# Tuning a minibinder against peptide deformylase

The target is peptide deformylase from Bacillota: MAIRKIVLVPDPILKEKAKPVTKFNSRLHKLLDDMAETMYDAPGVGLAAPQVGIPKRVLVVDDGNGLIEAVNPELFNKKGESINPPEGCLSIPGLLGEVRRAEQVTMKAQDRDGNPFEIEAEGYLARILQHETDHLNGVLFTDIAERVFEAPQSEEED

The starting design is a 64-residue minibinder: LPKRKRLSELSKKEKRLLQKVGIKFKKKEGELGAEEAIRKTKEDLIEKGLNVRTKDIRMVFFNF

Predicted structure:
């Protein structure tokens, strides 16, 4: 496992539409391993392959309930909406945004070996999945946020 | 209190602990508000021997 360099705005790869994975091989497995390690090292709760310079439809997520690896993810059955909590992005350091997301989504994806699986997500996990899937379509949270603001810099009580 | 550490000072194990503790927004009764979840996360981390700045915890929660 290796830490990969996180691509920052305004790198144009972040605005590209990622391509589907068609080969479920050791290169894919290495990418997934490296993405998870990179996410945990940052640290963060999600990471999409374009953020490590790979324009493929691959994402990793861990909201504290275990690592999810998703290849060729698709979201459907979106229900409800929420503007909380704010979103940030490892590729856009220092900013937060208020983004309206579905409260519930279903994700269909493949695992690292190409086997299909499905997750019904709500709340925070649903928000992360929508954020990461947007990366695969070249959409950044700053493109769709209703408000963008600087992350708090000082902590009076720390 | 454990000595306060910046995010850049954390070991690999400490980063995994932060991730594991600091991501639990959901409860059976509903979600905590973001700032309340951050405060509870800081309390839990301190109990486990890790003292990080509240702003660093906030950035982990929002590093989607």
């Amino acid at each position: 496992m290796a830490i990969r360099k996180i691509v920052l705005v305004p790198d144009p790869i972040l605005k590209e539409k990622a391509k589907p994975v068609t080969k479920f091989n050791s290169r894919l497995h290495k990418l997934l391993d490296d993405m998870a390690e990179t996410m945990y090292d940052a640290p963060g709760v999600g990471l999409a392959a374009p953020q490590v310079g790979i324009p493929k439809r691959v994402l990793v997520v861990d909201d504290g309930n275990g690592l999810i690896e998703a290849v060729n993810p698709e979201l459907f059955n979106k229900k409800g909406e929420s503007i909380n909590p704010p979103e940030g992005c490892l590729s856009i350091p220092g900013l937060l945004g208020e983004v309206r997301r579905a409260e519930q989504v279903t994700m269909k994806a493949q695992d690292r070996d190409g086997n299909p699986f499905e997750i019904e997500a709500e709340g925070y996990l649903a928000r992360i999945l929508q954020h990461e899937t947007d990366h695969l379509n070249g959409v950044l949270f700053t493109d769709i946020a209703e408000r963008v603001f600087e992350a708090p810099q000082s902590e009076e009580e720390d | 209190l454990p000595k306060r550490k910046r995010l850049s000072e954390l070991s690999k194990k400490e980063k995994r602990l932060l991730q594991k503790v600091g991501i639990k927004f959901k409860k059976k009764e509903g979600e905590l508000g973001a700032e309340e979840a951050i405060r509870k996360t800081k309390e839990d981390l301190i109990e486990k021997g890790l003292n990080v700045r509240t702003k660093d915890i906030r950035m982990v929660f929002f590093n989607f």

The binder's first helix lies along target residues Glu37, Tyr40, Asp41 and Pro43. Its last residue sits in a pocket lined by the target's Val45, Glu87, Tyr124, Arg127, Ile128 and His131, while its second and third helices meet the target's tail, from Pro152 to Asp158.

Every structure and binding outcome here comes from computation, with nothing measured in a lab. Each design adds one binder mutation to the baseline, the best design so far, and only mutations that improve on it are carried forward.

## The pocket, the first helix and the tail

Phe64Asp replaces the binder's terminal ring, which rests against the pocket lining and makes a backbone hydrogen bond with target Gly88. Predicted binding is about the same. Aspartate keeps that bond and touches less of the pocket, but a new hydrogen bond to target Tyr124 may compensate.

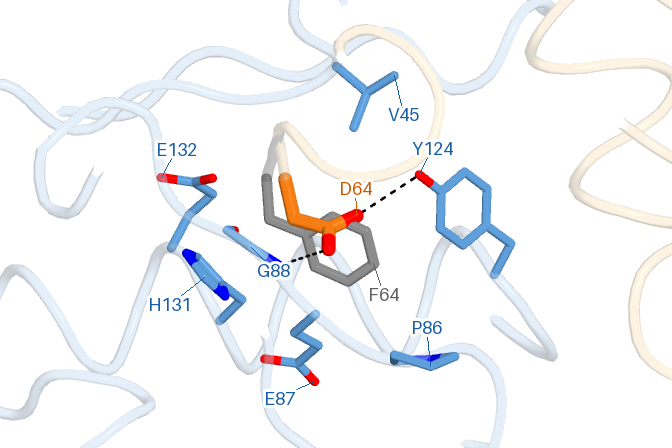
Phe64Asp, with the old side chain gray, the new one orange and target residues, including Glu87, Tyr124 and His131, blue. These views use one predicted model apiece and draw its polar contacts as dashes; a bond that most other predictions lack is treated as absent in the text.

Lys15His changes a first-helix lysine that forms a salt bridge with target Asp41 and hydrogen-bonds to its backbone. The result is a predicted loss. Histidine touches target Tyr40 and Asp41, but the bridge disappears, as does one between binder Lys12 and target Glu37. A mostly neutral ring probably suits this acidic patch less well.

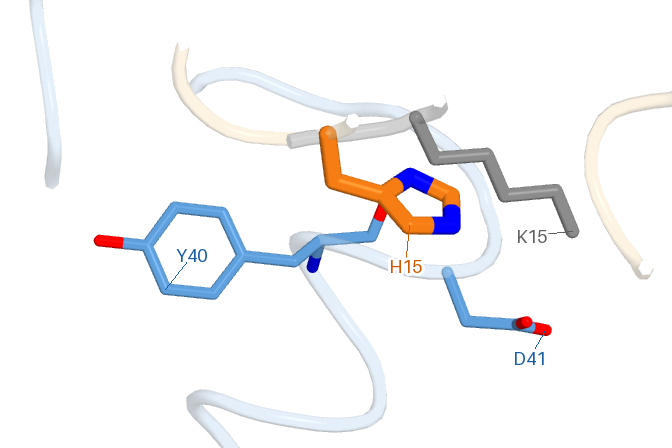
Lys15His beside target Tyr40 and Asp41.

In the second helix, Lys42His alters a lysine paired with target Asp158. The calculation has no clear preference. Histidine only grazes the aspartate, suggesting that this salt bridge is dispensable in the starting design.

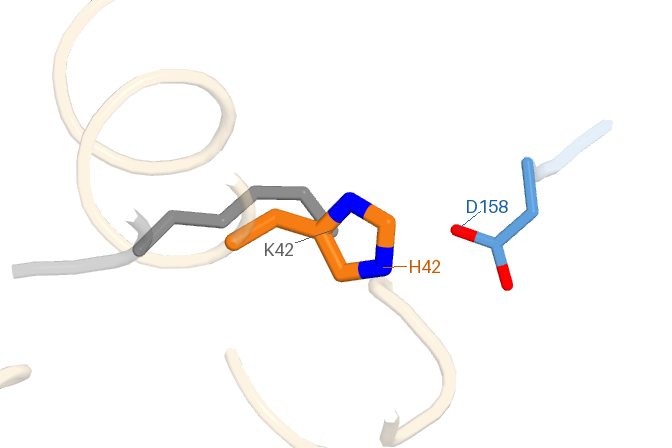
Lys42His near target Asp158.

Arg16Lys shortens a first-helix side chain that leans on target Tyr40. This design is a poorer predicted binder. Lysine still touches the tyrosine, but binder Lys12 loses its bridge to target Glu37. Arginine's broad, flat tip may help position this stretch of helix.

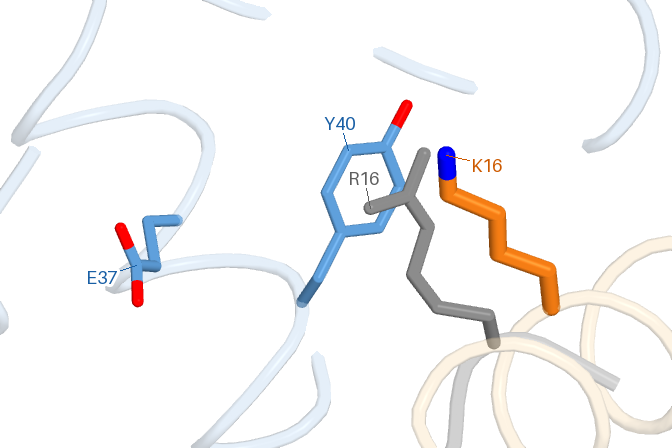
Arg16Lys with target Glu37 and Tyr40.

Leu18Val trims a first-helix residue that just brushes target Pro43. Predicted binding hardly changes. Valine makes no lasting target contact and the binder shifts its position, so the leucine's light touch seems to contribute little.

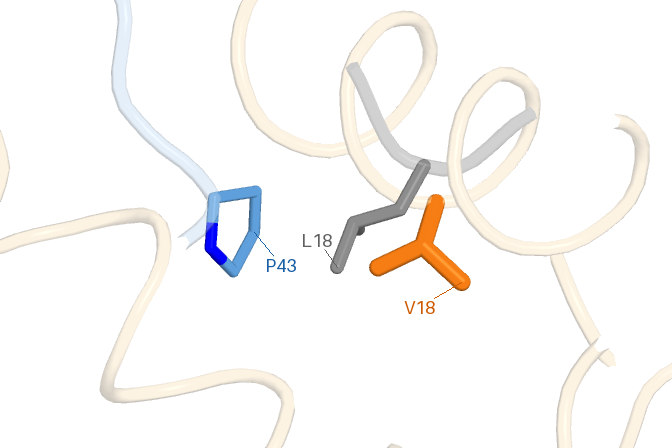
Leu18Val near target Pro43.

Lys15Asn puts a short, neutral amide in place of the lysine bridged to target Asp41. The calculation disfavors it. Asparagine scarcely reaches target Tyr40 and Asp41, and the missing salt bridge and hydrogen bond are the likely cost.

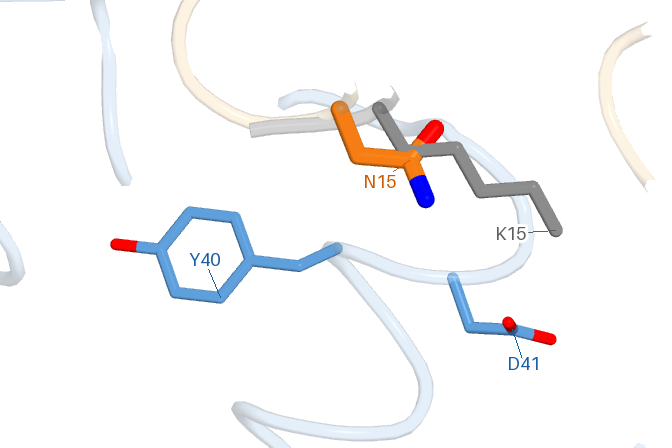
Lys15Asn beside target Tyr40 and Asp41.

Arg58Glu reverses the charge of a third-helix residue resting on target Pro152. The prediction is roughly level with the baseline. Glutamate makes only glancing contact with target Pro152 and Ser154, so a positive charge appears unnecessary here. The starting design remains the baseline.

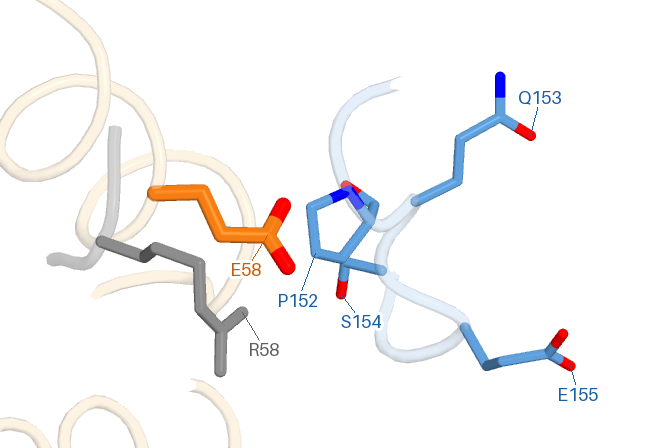
Arg58Glu along target residues Pro152 to Glu155.

Phe64Met exchanges the rigid ring in the target's pocket for a flexible, nonpolar chain. This design is a better predicted binder and becomes the baseline. Methionine keeps the same pocket partners and the backbone bond to target Gly88, while binder Lys26 and Lys27 now engage target Tyr124. Its flexibility may let both the pocket and the nearby helix settle more comfortably.

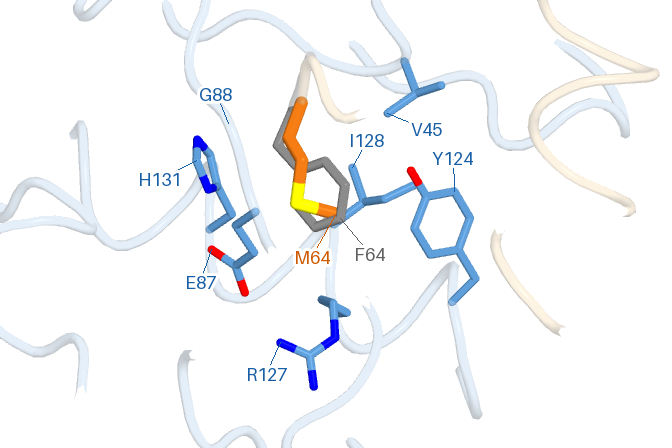
Phe64Met among target Val45, Glu87, Tyr124, Arg127, Ile128 and His131.

## Charged contacts and the pocket rim

Arg58Leu removes an arginine that, in this baseline, both touches target Pro152 and pairs with target Glu157. The outcome is a predicted loss. Leucine finds no stable partner, and the binder moves. Since glutamate is tolerated in the starting design, polarity may matter more here than the sign of the charge.

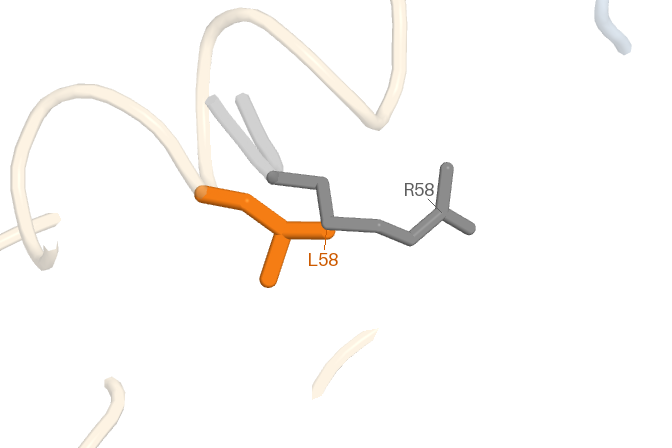
Arg58Leu, with the old binder laid onto the new pose and no target residue close enough to draw.

Lys15Arg offers a different positive group in place of the lysine that holds target Asp41. It is disfavored by the calculation. Arginine reproduces the lysine's contacts, salt bridge included, so these do not explain the result. Farther away, binder Lys26 loses its hydrogen bond to target Tyr124.

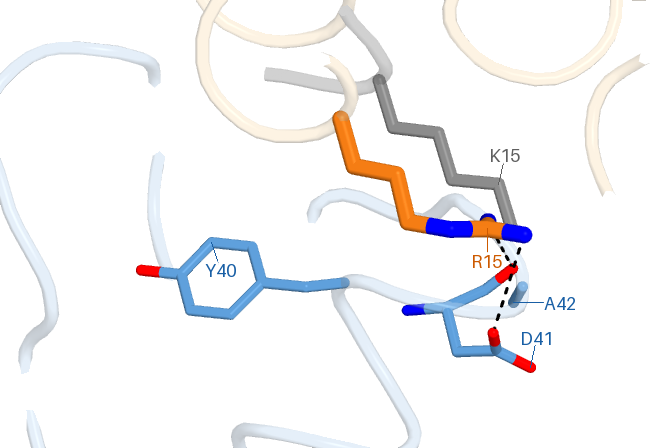
Lys15Arg with target Tyr40, Asp41 and Ala42.

Met64Arg brings a positive charge to the position nestled against target Val45, Arg127, Ile128 and their pocket neighbors. The predicted loss is large. The binder can no longer be placed reliably, so any explanation is tentative, but burying a long, positive side chain near target Arg127 may be costly.

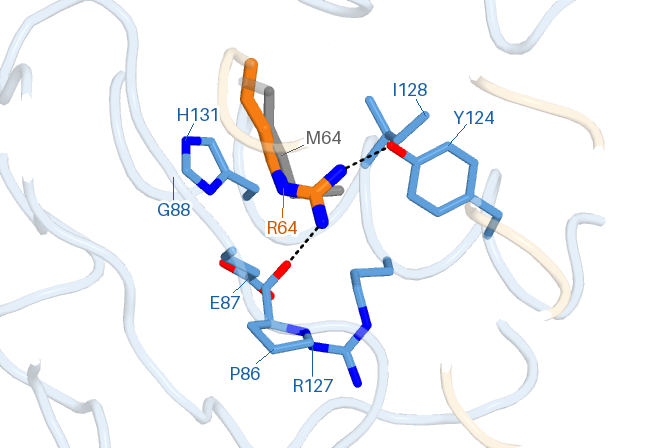
Met64Arg with target Glu87, Tyr124, Arg127, Ile128 and His131.

Ile23Leu moves the branch point of a first-helix side chain that touches target Val45, Asp63 and Tyr124. It makes a poorer predicted binder. Leucine trades target Tyr124 for Gly64, and binder Lys26 and Lys27 also let go of that tyrosine. Isoleucine's shape may seat the helix better at the pocket rim.

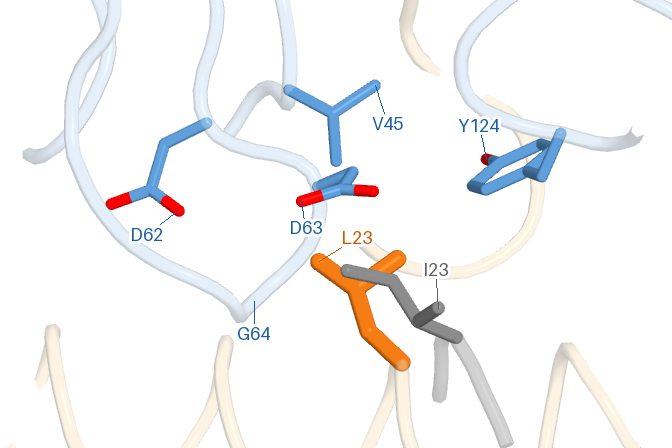
Ile23Leu among target Val45, Asp63, Gly64 and Tyr124.

## Along the target's acidic tail

Thr54Tyr enlarges a third-helix residue that lightly touches target Glu157 and Asp158. The calculation favors the baseline. Tyrosine lies against target Glu156 and Asp158 and bonds to the latter through its backbone, but binder Lys15 and Lys26 lose hydrogen bonds to the target. Accommodating the ring may disturb the wider interface.

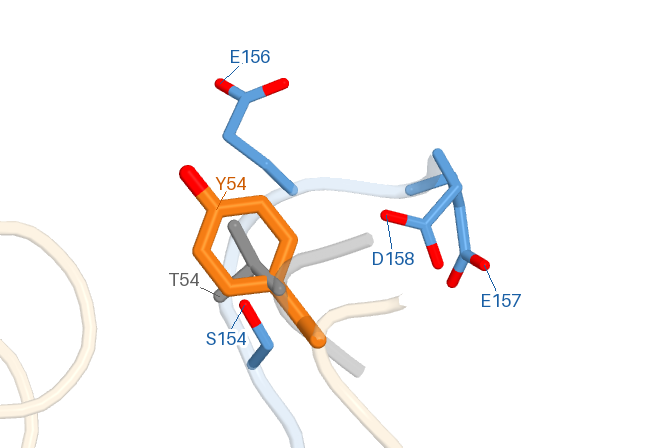
Thr54Tyr beside target Ser154, Glu156, Glu157 and Asp158.

Lys42Val swaps the second-helix lysine bridged to target Asp158 for a small, branched side chain. Predicted binding falls. Valine has no consistent contact with the target. Histidine gives up the same bridge without penalty in the starting design, so valine's nonpolar character or low helix propensity may contribute.

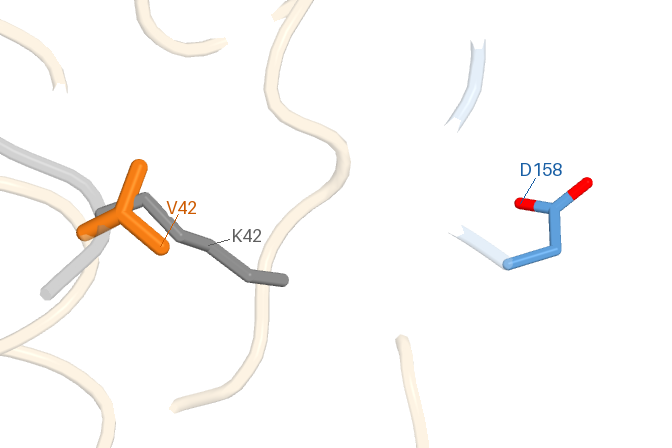
Lys42Val near target Asp158.

Val52His changes a binder loop residue that sits just within reach of target Asp158. This design is a far poorer predicted binder. No dependable arrangement of the complex emerges, leaving no contacts to interpret. The valine may help shape the loop leading into the third helix.

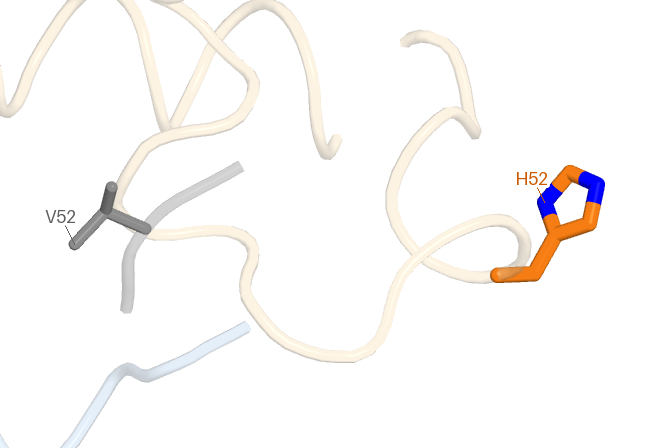
Val52His, with the variant laid onto the earlier design's pose and no target residue close enough to draw.

Arg58Phe substitutes an aromatic ring for the arginine that meets target Pro152 and Glu157. The calculation strongly disfavors it. Phenylalanine keeps the proline contact but cannot form the salt bridge, and binder Ile23 and Lys27 lose touch with target Tyr124. As with leucine, a nonpolar group seems ill suited to this acidic neighborhood.

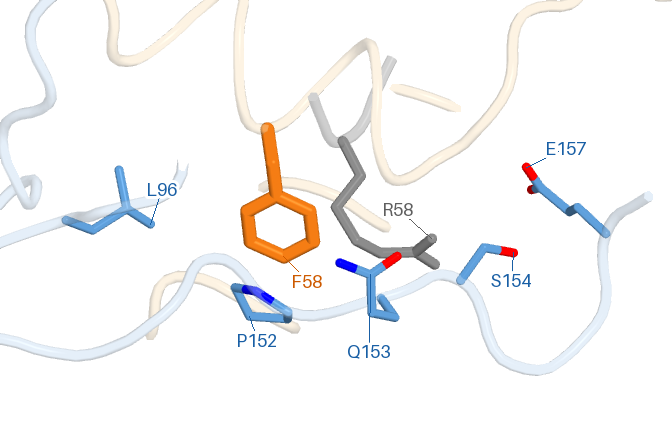
Arg58Phe with target Leu96, Pro152, Gln153, Ser154 and Glu157.

## At the margins of the interface

Gly22Ala adds a methyl group at a first-helix position with no regular target partner. It brings a predicted gain and joins Met64 in the baseline. Alanine also stays clear of the target, though binder Met64 gains a backbone hydrogen bond with target Gly46. Alanine favors helices much more than glycine does, so a steadier helix is a plausible cause.

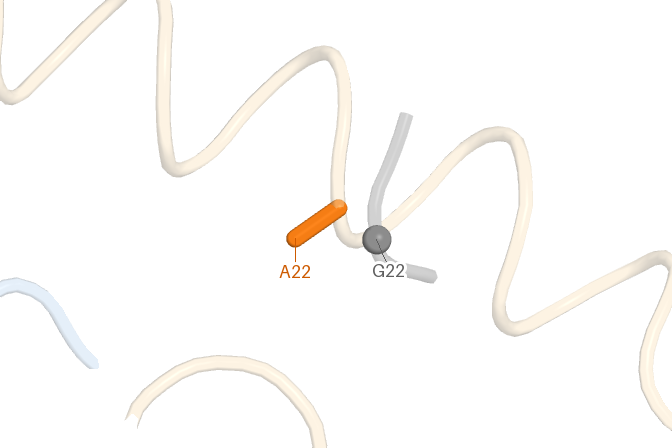
Gly22Ala, with no target residue close enough to draw.

Arg53Thr shortens a binder loop residue that only skims target Asp158. A large predicted loss follows. Threonine makes firmer contact with the aspartate, while binder Met64 trades its bond to target Gly46 for contact with target Val45. These changes do not readily explain so large an effect, and the loop's own shape may be involved.

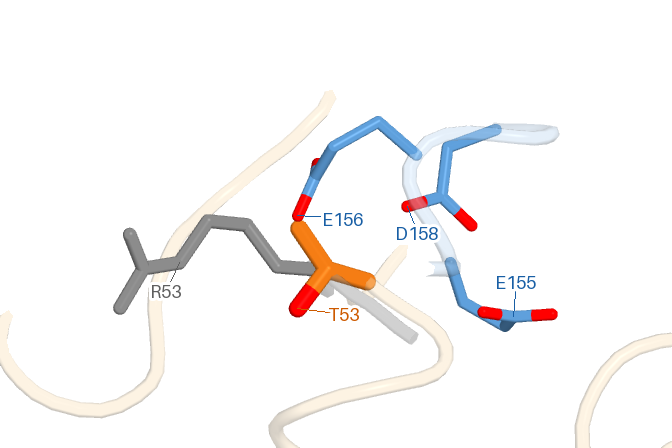
Arg53Thr beside target Glu155, Glu156 and Asp158.

Thr41Ile places a nonpolar side chain at a second-helix position that has no sustained contact with the target. The design is a far better predicted binder and becomes the baseline. Isoleucine does not engage the target either, but contacts shift elsewhere: binder Arg58 meets target Ser154, binder Phe62 reaches target Ala151, and binder Met64 rests on target Val45. Better packing within the binder could be responsible, though the interface contacts cannot establish that.

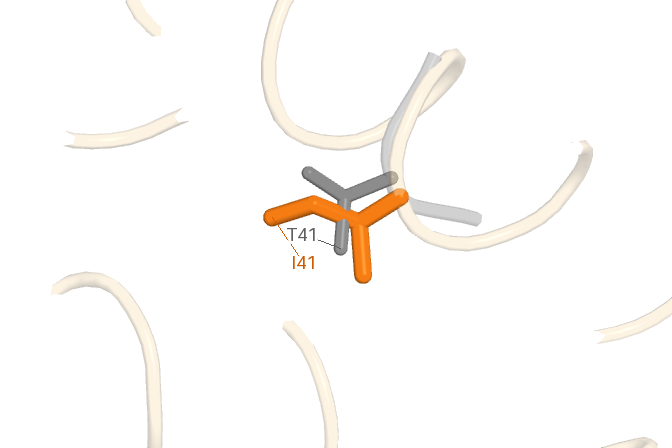
Thr41Ile, with no target residue close enough to draw.

## What this target wants from a binder

The best design combines Gly22Ala, Thr41Ile and Phe64Met, and is a far better predicted binder than the start.

Its sequence is: LPKRKRLSELSKKEKRLLQKVAIKFKKKEGELGAEEAIRKIKEDLIEKGLNVRTKDIRMVFFNM

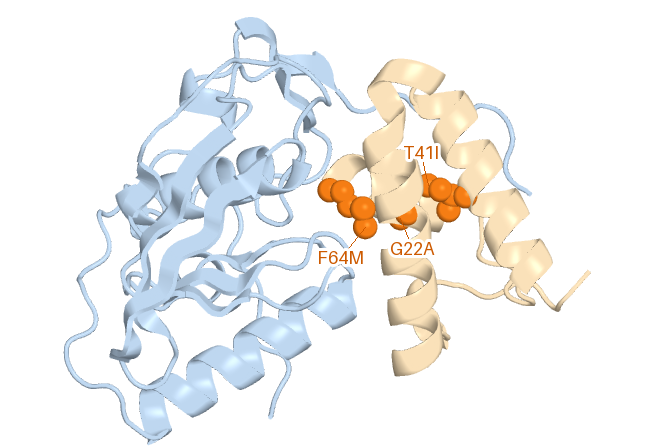
The final complex, with the target pale blue, the binder pale orange and the side chains from Gly22Ala, Thr41Ile and Phe64Met as orange spheres.

The predictions favor a first helix that presents Lys15 to target Asp41, Arg16 to target Tyr40 and Asp62, and Ile23 to target Val45 and Asp63. Shape seems to count alongside chemistry, since even conservative swaps at these positions are disfavored. At binder position 64, beside target Val45, flexible methionine is preferred to phenylalanine, and arginine is best avoided.

Along the target's tail, the calculation favors polar side chains at binder positions 42 and 58 over the nonpolar ones tried, and threonine over bulky tyrosine at 54. It also favors keeping binder Val52 and Arg53, where the replacements tried bring large predicted losses despite little original contact.

Away from direct contact, the predictions favor alanine at binder position 22 and isoleucine at 41. These residues probably help by supporting the helices that carry the interface, so the binder's own structure deserves as much attention as the side chains touching the target.